User: The target is the acyl-coenzyme A thioesterase PaaI from Alcaligenaceae: MPADTPQTVTGVSIPFLEWLGARLVKAEGGVSEVRMAILPEHRNSWQVCHGGVLMTLLDAAMATAARSLHPELRGSATVDMTTSFVRPGQSDTLFATGKCYHRSTTMAFCEGEVRDEAGELVARSSGTFKYIKKRSEQGVDG

The starting design is an 80-residue minibinder: MRAEIKRQLRELAQALFQLGREGYESPRARELYQEARAYMIALADDDNPSDERLSRIARAARRIERGLREIEAEVARARR

Predicted complex (target, then binder):
């Protein structure tokens, strides 16, 4: 356990998540964990986390889970995602997890969940991602 | 203690945010909101903060609360 609050698990900085106040806690072995303090600007008039924020957490969790299986690549791009909003996101912190459950050389298939502080499911998603290769490592079409 | 500090910070941030939405723009209110926001993020990022860290945050929350009460009094006088 680090002595100070962890900033990133893999040393990878995700500026959009940092701007939102979210943190990538884990990204290894096809699994990810993201946590986010839910602030007033993230909530609607019913004091419930906006669905767009939940979708952002799910997208980031699934994408980083997929990337963790191919850290040598530039990253991944979201192709599609489908989200079900199950319960209002009312707690002060929300926890997203991502899992890449299948992959090929070019595509990753992931699922994600957002849970509240009580462990209750808030939203779940499935998504498809395309791996992006580095140019210097693309000597052969794959 | 952590849970109580989180609840206090949440309530402070909500009150400060609501003042901005009601059109009571103030550099001081904005600064207090940003401080409350930063502490909420810090606690969300730290599962096991030290007693010293919790004490510092608790003191900051009390200072933010005093600032909020002063602003609320100013707003109440302006509405009269």
């Amino acid at each position: 356990m680090p002595a100070d609050t962890p900033q990133t698990v893999t040393g990878v900085s995700i500026p959009f998540l940092e701007w939102l106040g979210a943190r990538l806690v884990k990204a290894e072995g096809g699994v990810s964990e993201v946590r986010m303090a839910i602030l007033p600007e993230h909530r609607n008039s019913w004091q419930v986390c906006h669905g767009g924020v939940l979708m952002t957490l799910l997208d980031a969790a699934m994408a980083t889970a997929a990337r963790s299986l191919h850290p040598e690549l530039r990253g991944s791009a979201t192709v599609d995602m489908t989200t079900s909003f199950v319960r209002p996101g009312q707690s002060d912190t929300l926890f997203a997890t991502g899992k890449c459950y299948h992959r090929s050389t070019t595509m990753a298939f992931c699922e994600g969940e957002v849970r509240d502080e009580a462990g209750e499911l808030v939203a779940r998603s499935s998504g498809t991602f395309k791996y992006i290769k580095k140019r210097s490592e693309q000597g052969v079409d794959g | 203690m952590r849970a109580e500090i989180k609840r206090q910070l949440r309530e402070l941030a909500q009150a400060l945010f609501q003042l901005g939405r009601e059109g009571y723009e103030s550099p001081r209110a904005r600064e207090l909101y940003q401080e409350a926001r930063a502490y909420m993020i810090a606690l969300a990022d730290d599962d096991n903060p030290s007693d010293e860290r919790l004490s510092r945050i608790a003191r900051a929350a009390r200072r933010i609360e005093r600032g909020l009460r002063e602003i609320e009094a100013e707003v109440a006088r302006a509405r009269r």

How does it sit?

Expert: All structures and binding effects here come from prediction, not laboratory measurement. On binder helix 1, K6 and R10 form salt bridges with target E117 and D92, while A13 and F17 meet target P40. On helix 2, R37, M40 and I41 gather around target L39, and Y33 hydrogen-bonds to target E41. Binder D45 and D47 pair with target R23 and R35. Each step mutates the parent, the best design so far.

User: A42, on helix 2, has no lasting target contact. Would you keep A42Q or drop it?

Expert: Either way; predicted binding hardly shifts. Glutamine finds no partner either, and the parent stays.

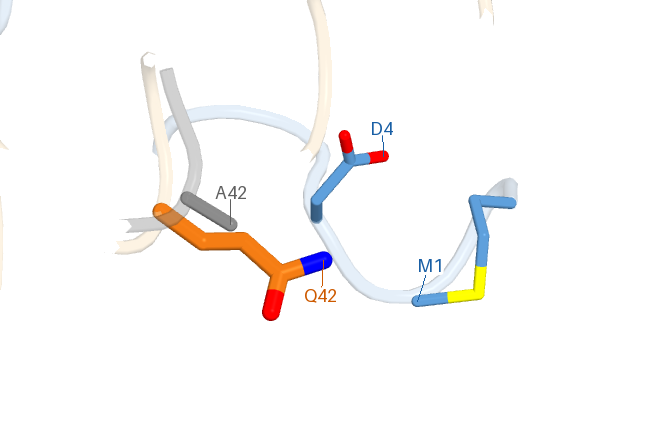
A42Q near target M1 and D4, with the old side chain gray, the new one orange and target residues blue. In every panel, a dashed line is a polar contact in that particular model; some don't hold up in repeat predictions, and the text doesn't count them.

User: R37 and M40 touch target L39, and R37 and D47 pair with target E41 and R35. Where does R37F+M40V+D47W land relative to the parent?

Expert: Far below it in predicted binding, with no reliable placement. Removing two salt bridges may contribute, but no single mutation can be blamed.

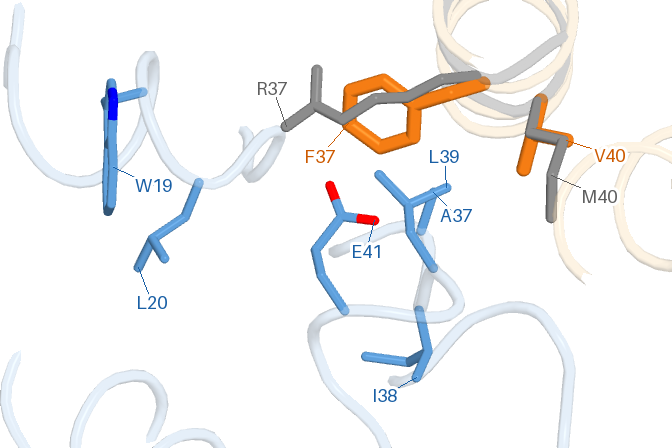
R37F+M40V laid onto the parent's pose, near target A37, L39 and E41.

User: If R37L alone replaced that arginine, would it be worth keeping?

Expert: Not especially; predicted binding barely changes. L37 meets target G21 and the binder shifts, leaving target P40 and reaching target T5. New contacts may offset the lost ones. The parent stays.

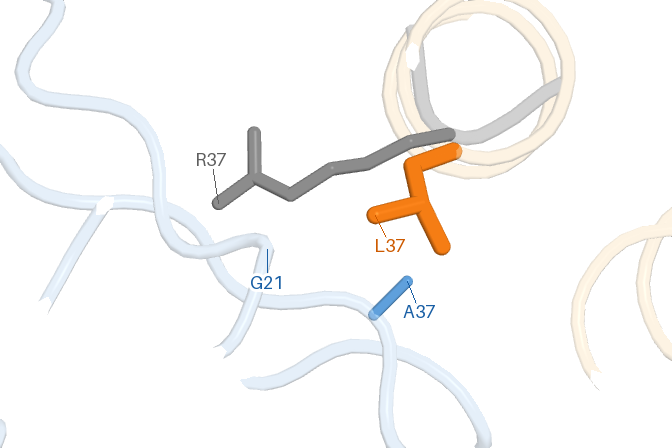
R37L near target G21 and A37, with the old binder laid onto the new pose.

User: D46, in a binder loop, has no steady partner. Keep D46S or drop it?

Expert: Either way; modelled binding is similar, so D46 stays. Serine only grazes target R23 and R35, probably too lightly to matter.

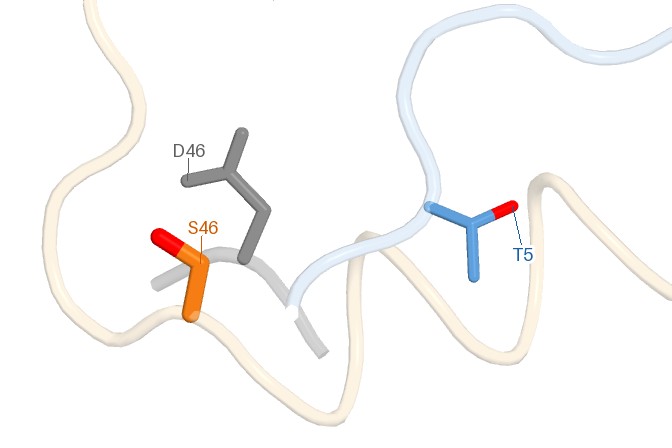
D46S near target T5.

User: R10 pairs with target D92, and I41 rests against target G21 and L39. Where does R10I+I41H+D46E land?

Expert: Far below the parent, in prediction, and without a dependable pose. Losing the salt bridge or putting polar histidine against target L39 could each hurt.

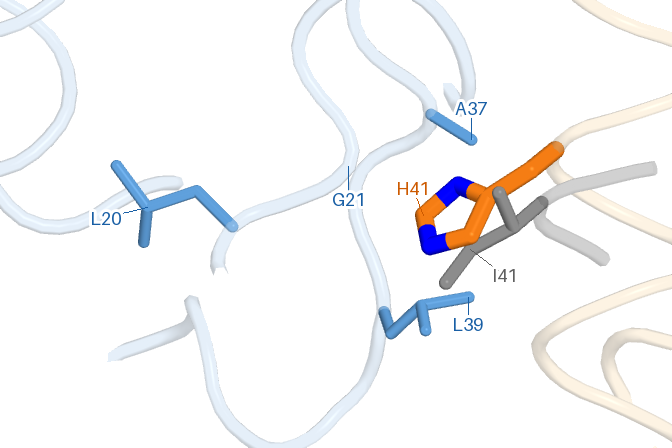
I41H near target L20, G21, A37 and L39.

User: Would I41Y alone, at that spot by target G21 and L39, be worth adopting?

Expert: No, predicted binding declines, and the placement becomes uncertain. Tyrosine's ring may be too bulky there.

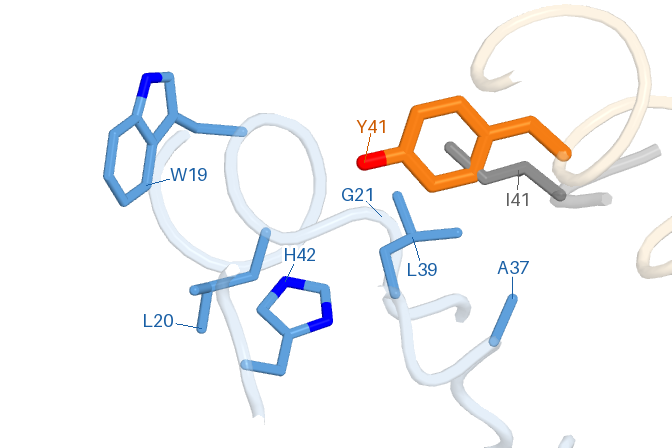
I41Y among target W19, G21, L39 and H42.

User: A13, on helix 1, touches target P40. Keep A13L or drop it?

Expert: Keep it; predicted binding improves greatly, making this the parent. Leucine meets the same proline and probably covers more of its nonpolar ring than alanine's methyl group can.

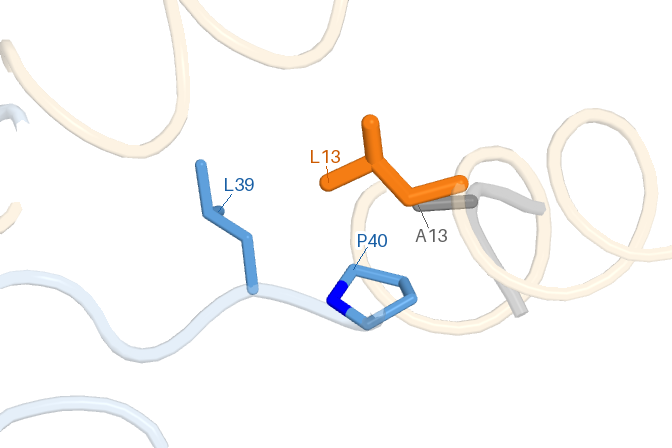
A13L beside target L39 and P40.

User: D45, at the end of helix 2, lies against target R23. Where does D45V land?

Expert: Above the parent in predicted binding, so it carries forward. Valine touches target P6, R23 and V25, while binder M40 gains target A37 and binder I41 gains target R23. Despite the arginine's charge, this patch seems to suit a nonpolar side chain.

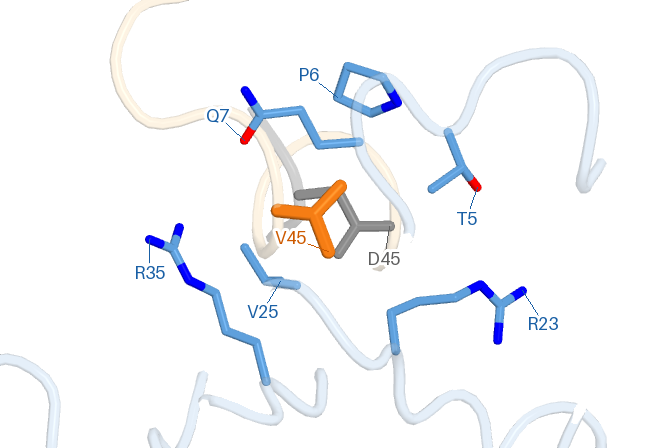
D45V among target P6, R23, V25 and R35.

User: F17, on helix 1, covers target P40 and E41. Would F17I be worth keeping?

Expert: No, computed binding falls. Isoleucine reaches the same residues, so the contacts alone don't explain it; a flat ring may simply fit better.

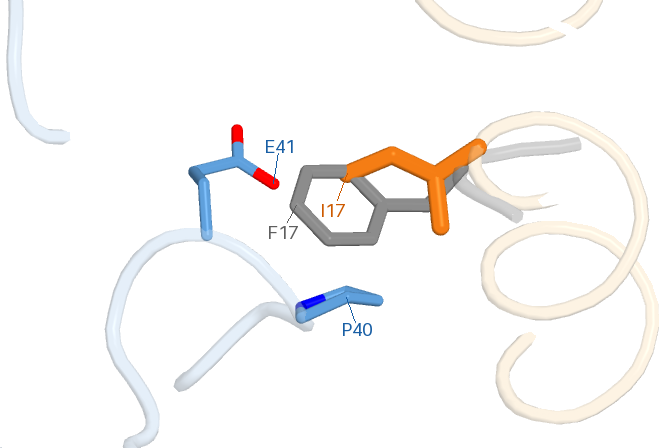
F17I beside target P40 and E41.

User: E22 has no stable contact, M40 touches target A37, L39 and D92, and D47 pairs with target R35. Keep E22D+M40R+D47L or drop it?

Expert: Either way; predicted binding is about level, and the parent stays. D22 remains unengaged. R40 retains methionine's contacts and adds hydrogen bonds to target T93 and the D92 backbone. L47 trades the salt bridge for packing against target R35 and F95. Losses, including binder V45's contact with target V25, may cancel the gains.

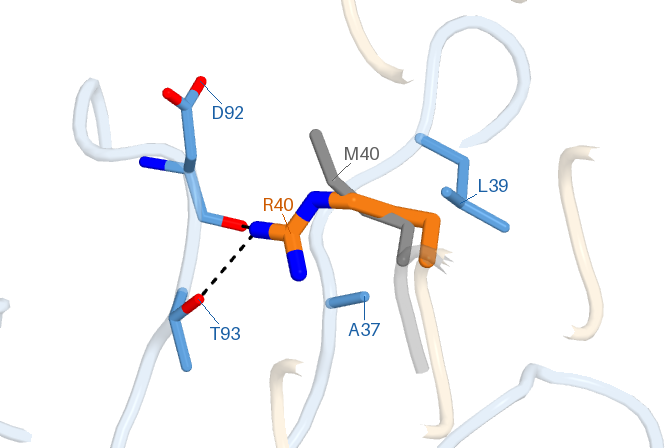
M40R near target A37, L39, D92 and T93.

User: L13 touches target P40. On helix 3, R53 hydrogen-bonds to target D4's backbone, and A60 has no target partner. Where does L13A+R53E+A60P land?

Expert: Far below the parent, by prediction. A13 only brushes target P40, neither E53 nor P60 engages the target, and binder M40 loses target A37 and D92. Undoing the helpful leucine probably costs something, and proline may distort helix 3, but the effects aren't separated.

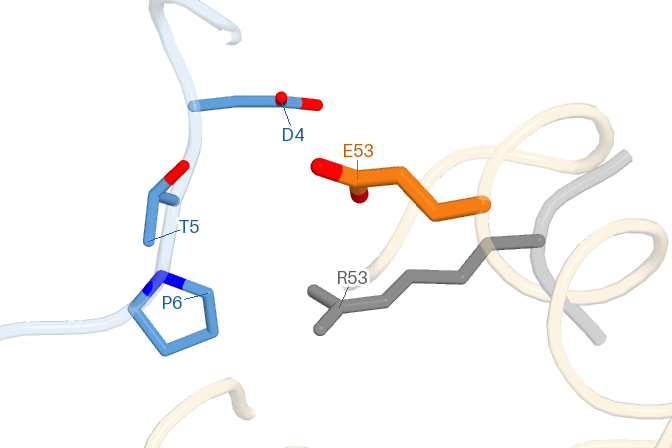
R53E near target D4, T5 and P6.

User: Would R53V alone, replacing that partner of target D4, be worth adopting?

Expert: Not especially; expected binding barely moves, and R53 stays. Valine makes no lasting contact, suggesting that the hydrogen bond contributes little.

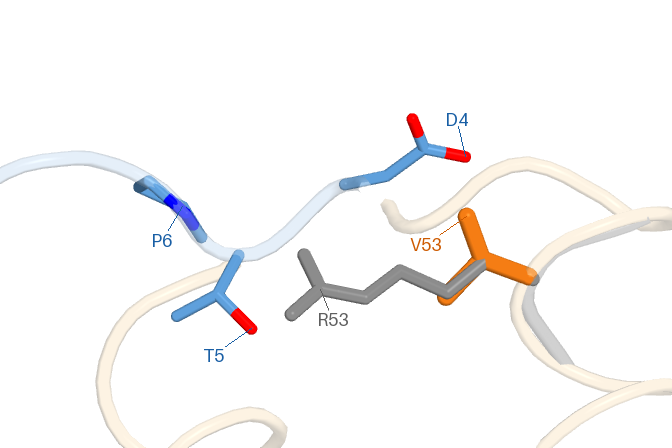
R53V near target D4, T5 and P6.

User: R30, on helix 2, sits clear of the target. Keep R30D or drop it?

Expert: Either way; predicted binding holds about steady. Aspartate also makes no contact, so the charge reversal is probably too remote to matter. The parent is unchanged.

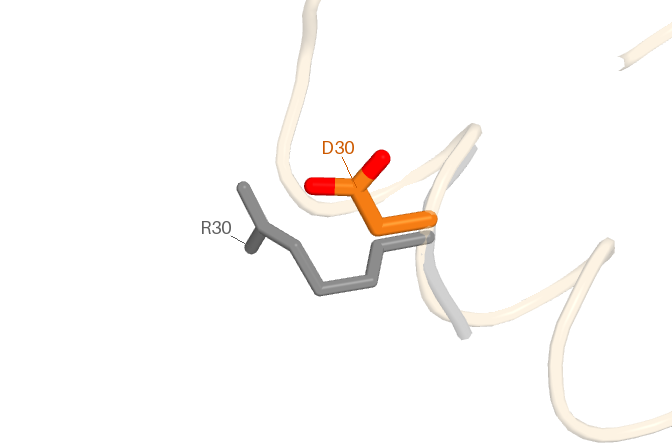
R30D, with no target residue near enough to draw.

User: K6 contacts target D92 and E117, L13 meets target P40, and V45 meets target P6, R23 and V25. Where does K6N+L13I+V45D land?

Expert: Far below the parent in the prediction, with no trustworthy pose. It removes a salt bridge, reshapes the side chain against the proline and reverses the favorable valine; any of these may contribute.

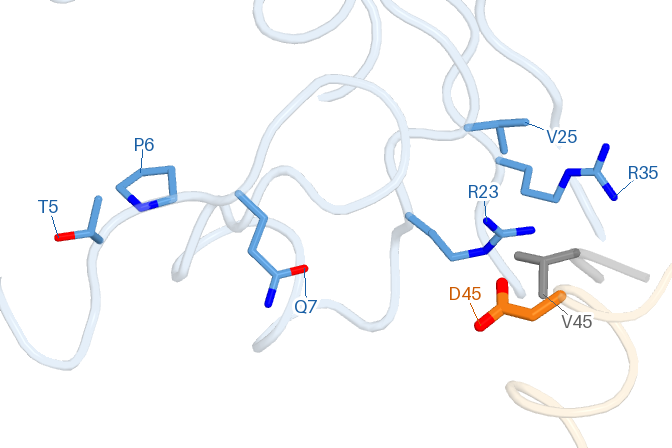
V45D among target P6, R23, V25 and R35.

User: Loop residue D47 pairs with target R35, while I64 and I71 on helix 3 lack target contacts. Would D47L+I64M+I71V be worth keeping?

Expert: Yes, predicted binding improves, and it becomes the parent. L47 lies against target R35 and F95, while M64 and V71 stay off the interface. The backbone hydrogen bond to target R35 passes from binder A44 to V45, and binder M40 loses target A37 and L39. Leucine's packing is a plausible cause, but D47L is never tested alone, and it brings no net gain alongside E22D+M40R.

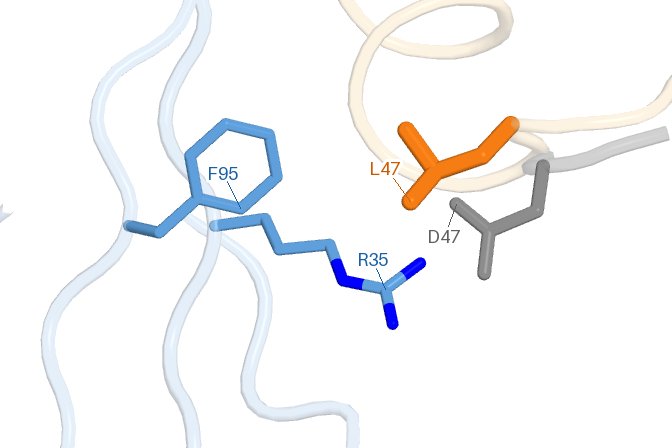
D47L beside target R35 and F95.

User: F17 covers target P40 and E41, I41 touches target G21 and R23, and R56 forms a salt bridge with target D4. Keep F17M+I41L+R56G or drop it?

Expert: Drop it; predicted binding suffers badly. M17 and L41 retain those partners, with L41 adding target A37, but G56 loses the bridge. That loss, glycine's tendency to loosen helices or the missing aromatic ring could be responsible.

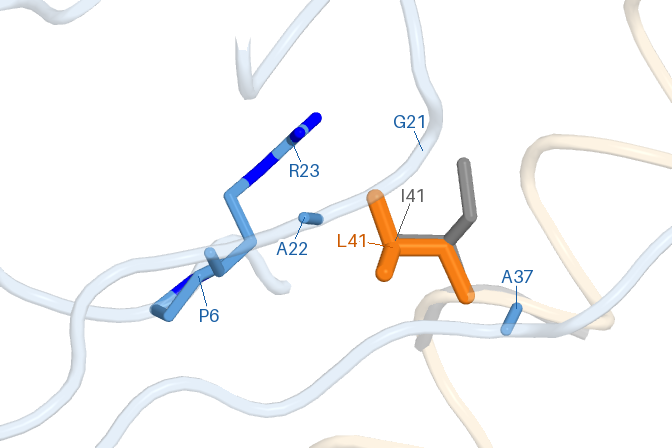
I41L near target G21, R23 and A37.

User: Which design comes out best overall?

Expert: The one carrying A13L+D45V+D47L+I64M+I71V, predicted to bind far better than the start, with a confidently modelled interface: MRAEIKRQLRELLQALFQLGREGYESPRARELYQEARAYMIALAVDLNPSDERLSRIARAARRMERGLREVEAEVARARR

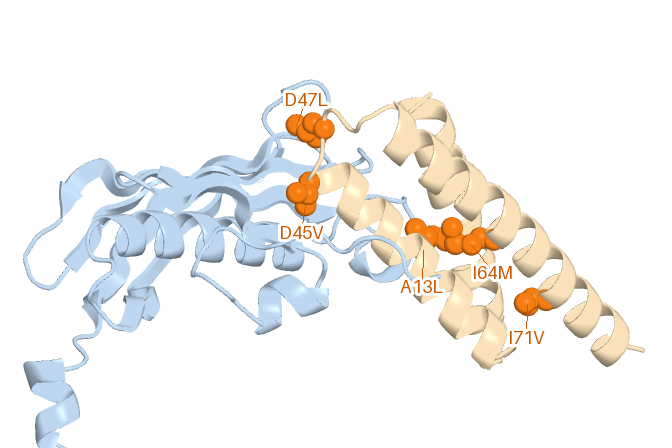
The final complex, with the target pale blue, the binder pale orange and side chains that differ from the start as orange spheres.

User: What does this target want from a binder?

Expert: The predictions favor well-fitted nonpolar side chains on two patches. At target P40, they prefer leucine over alanine at binder position 13 and phenylalanine over isoleucine at 17. Around target P6, G21 and R23, they prefer valine over aspartate at 45 and isoleucine over tyrosine at 41. Leucine at 47, against target R35 and F95, may extend that packing, though its benefit is less certain.

The best design also pairs binder K6 and R10 with target E117 and D92, and binder R56 with target D4. Predicted binding drops sharply when any of these is replaced, but each is changed only alongside other mutations. Binder R37 and R53 each tolerate a nonpolar replacement, and single mutations off the interface do little.

The predictions argue against shrinking L13, removing the ring at 17, putting a bulky ring at 41 or restoring the acid at 45, and more tentatively against proline or glycine within helix 3.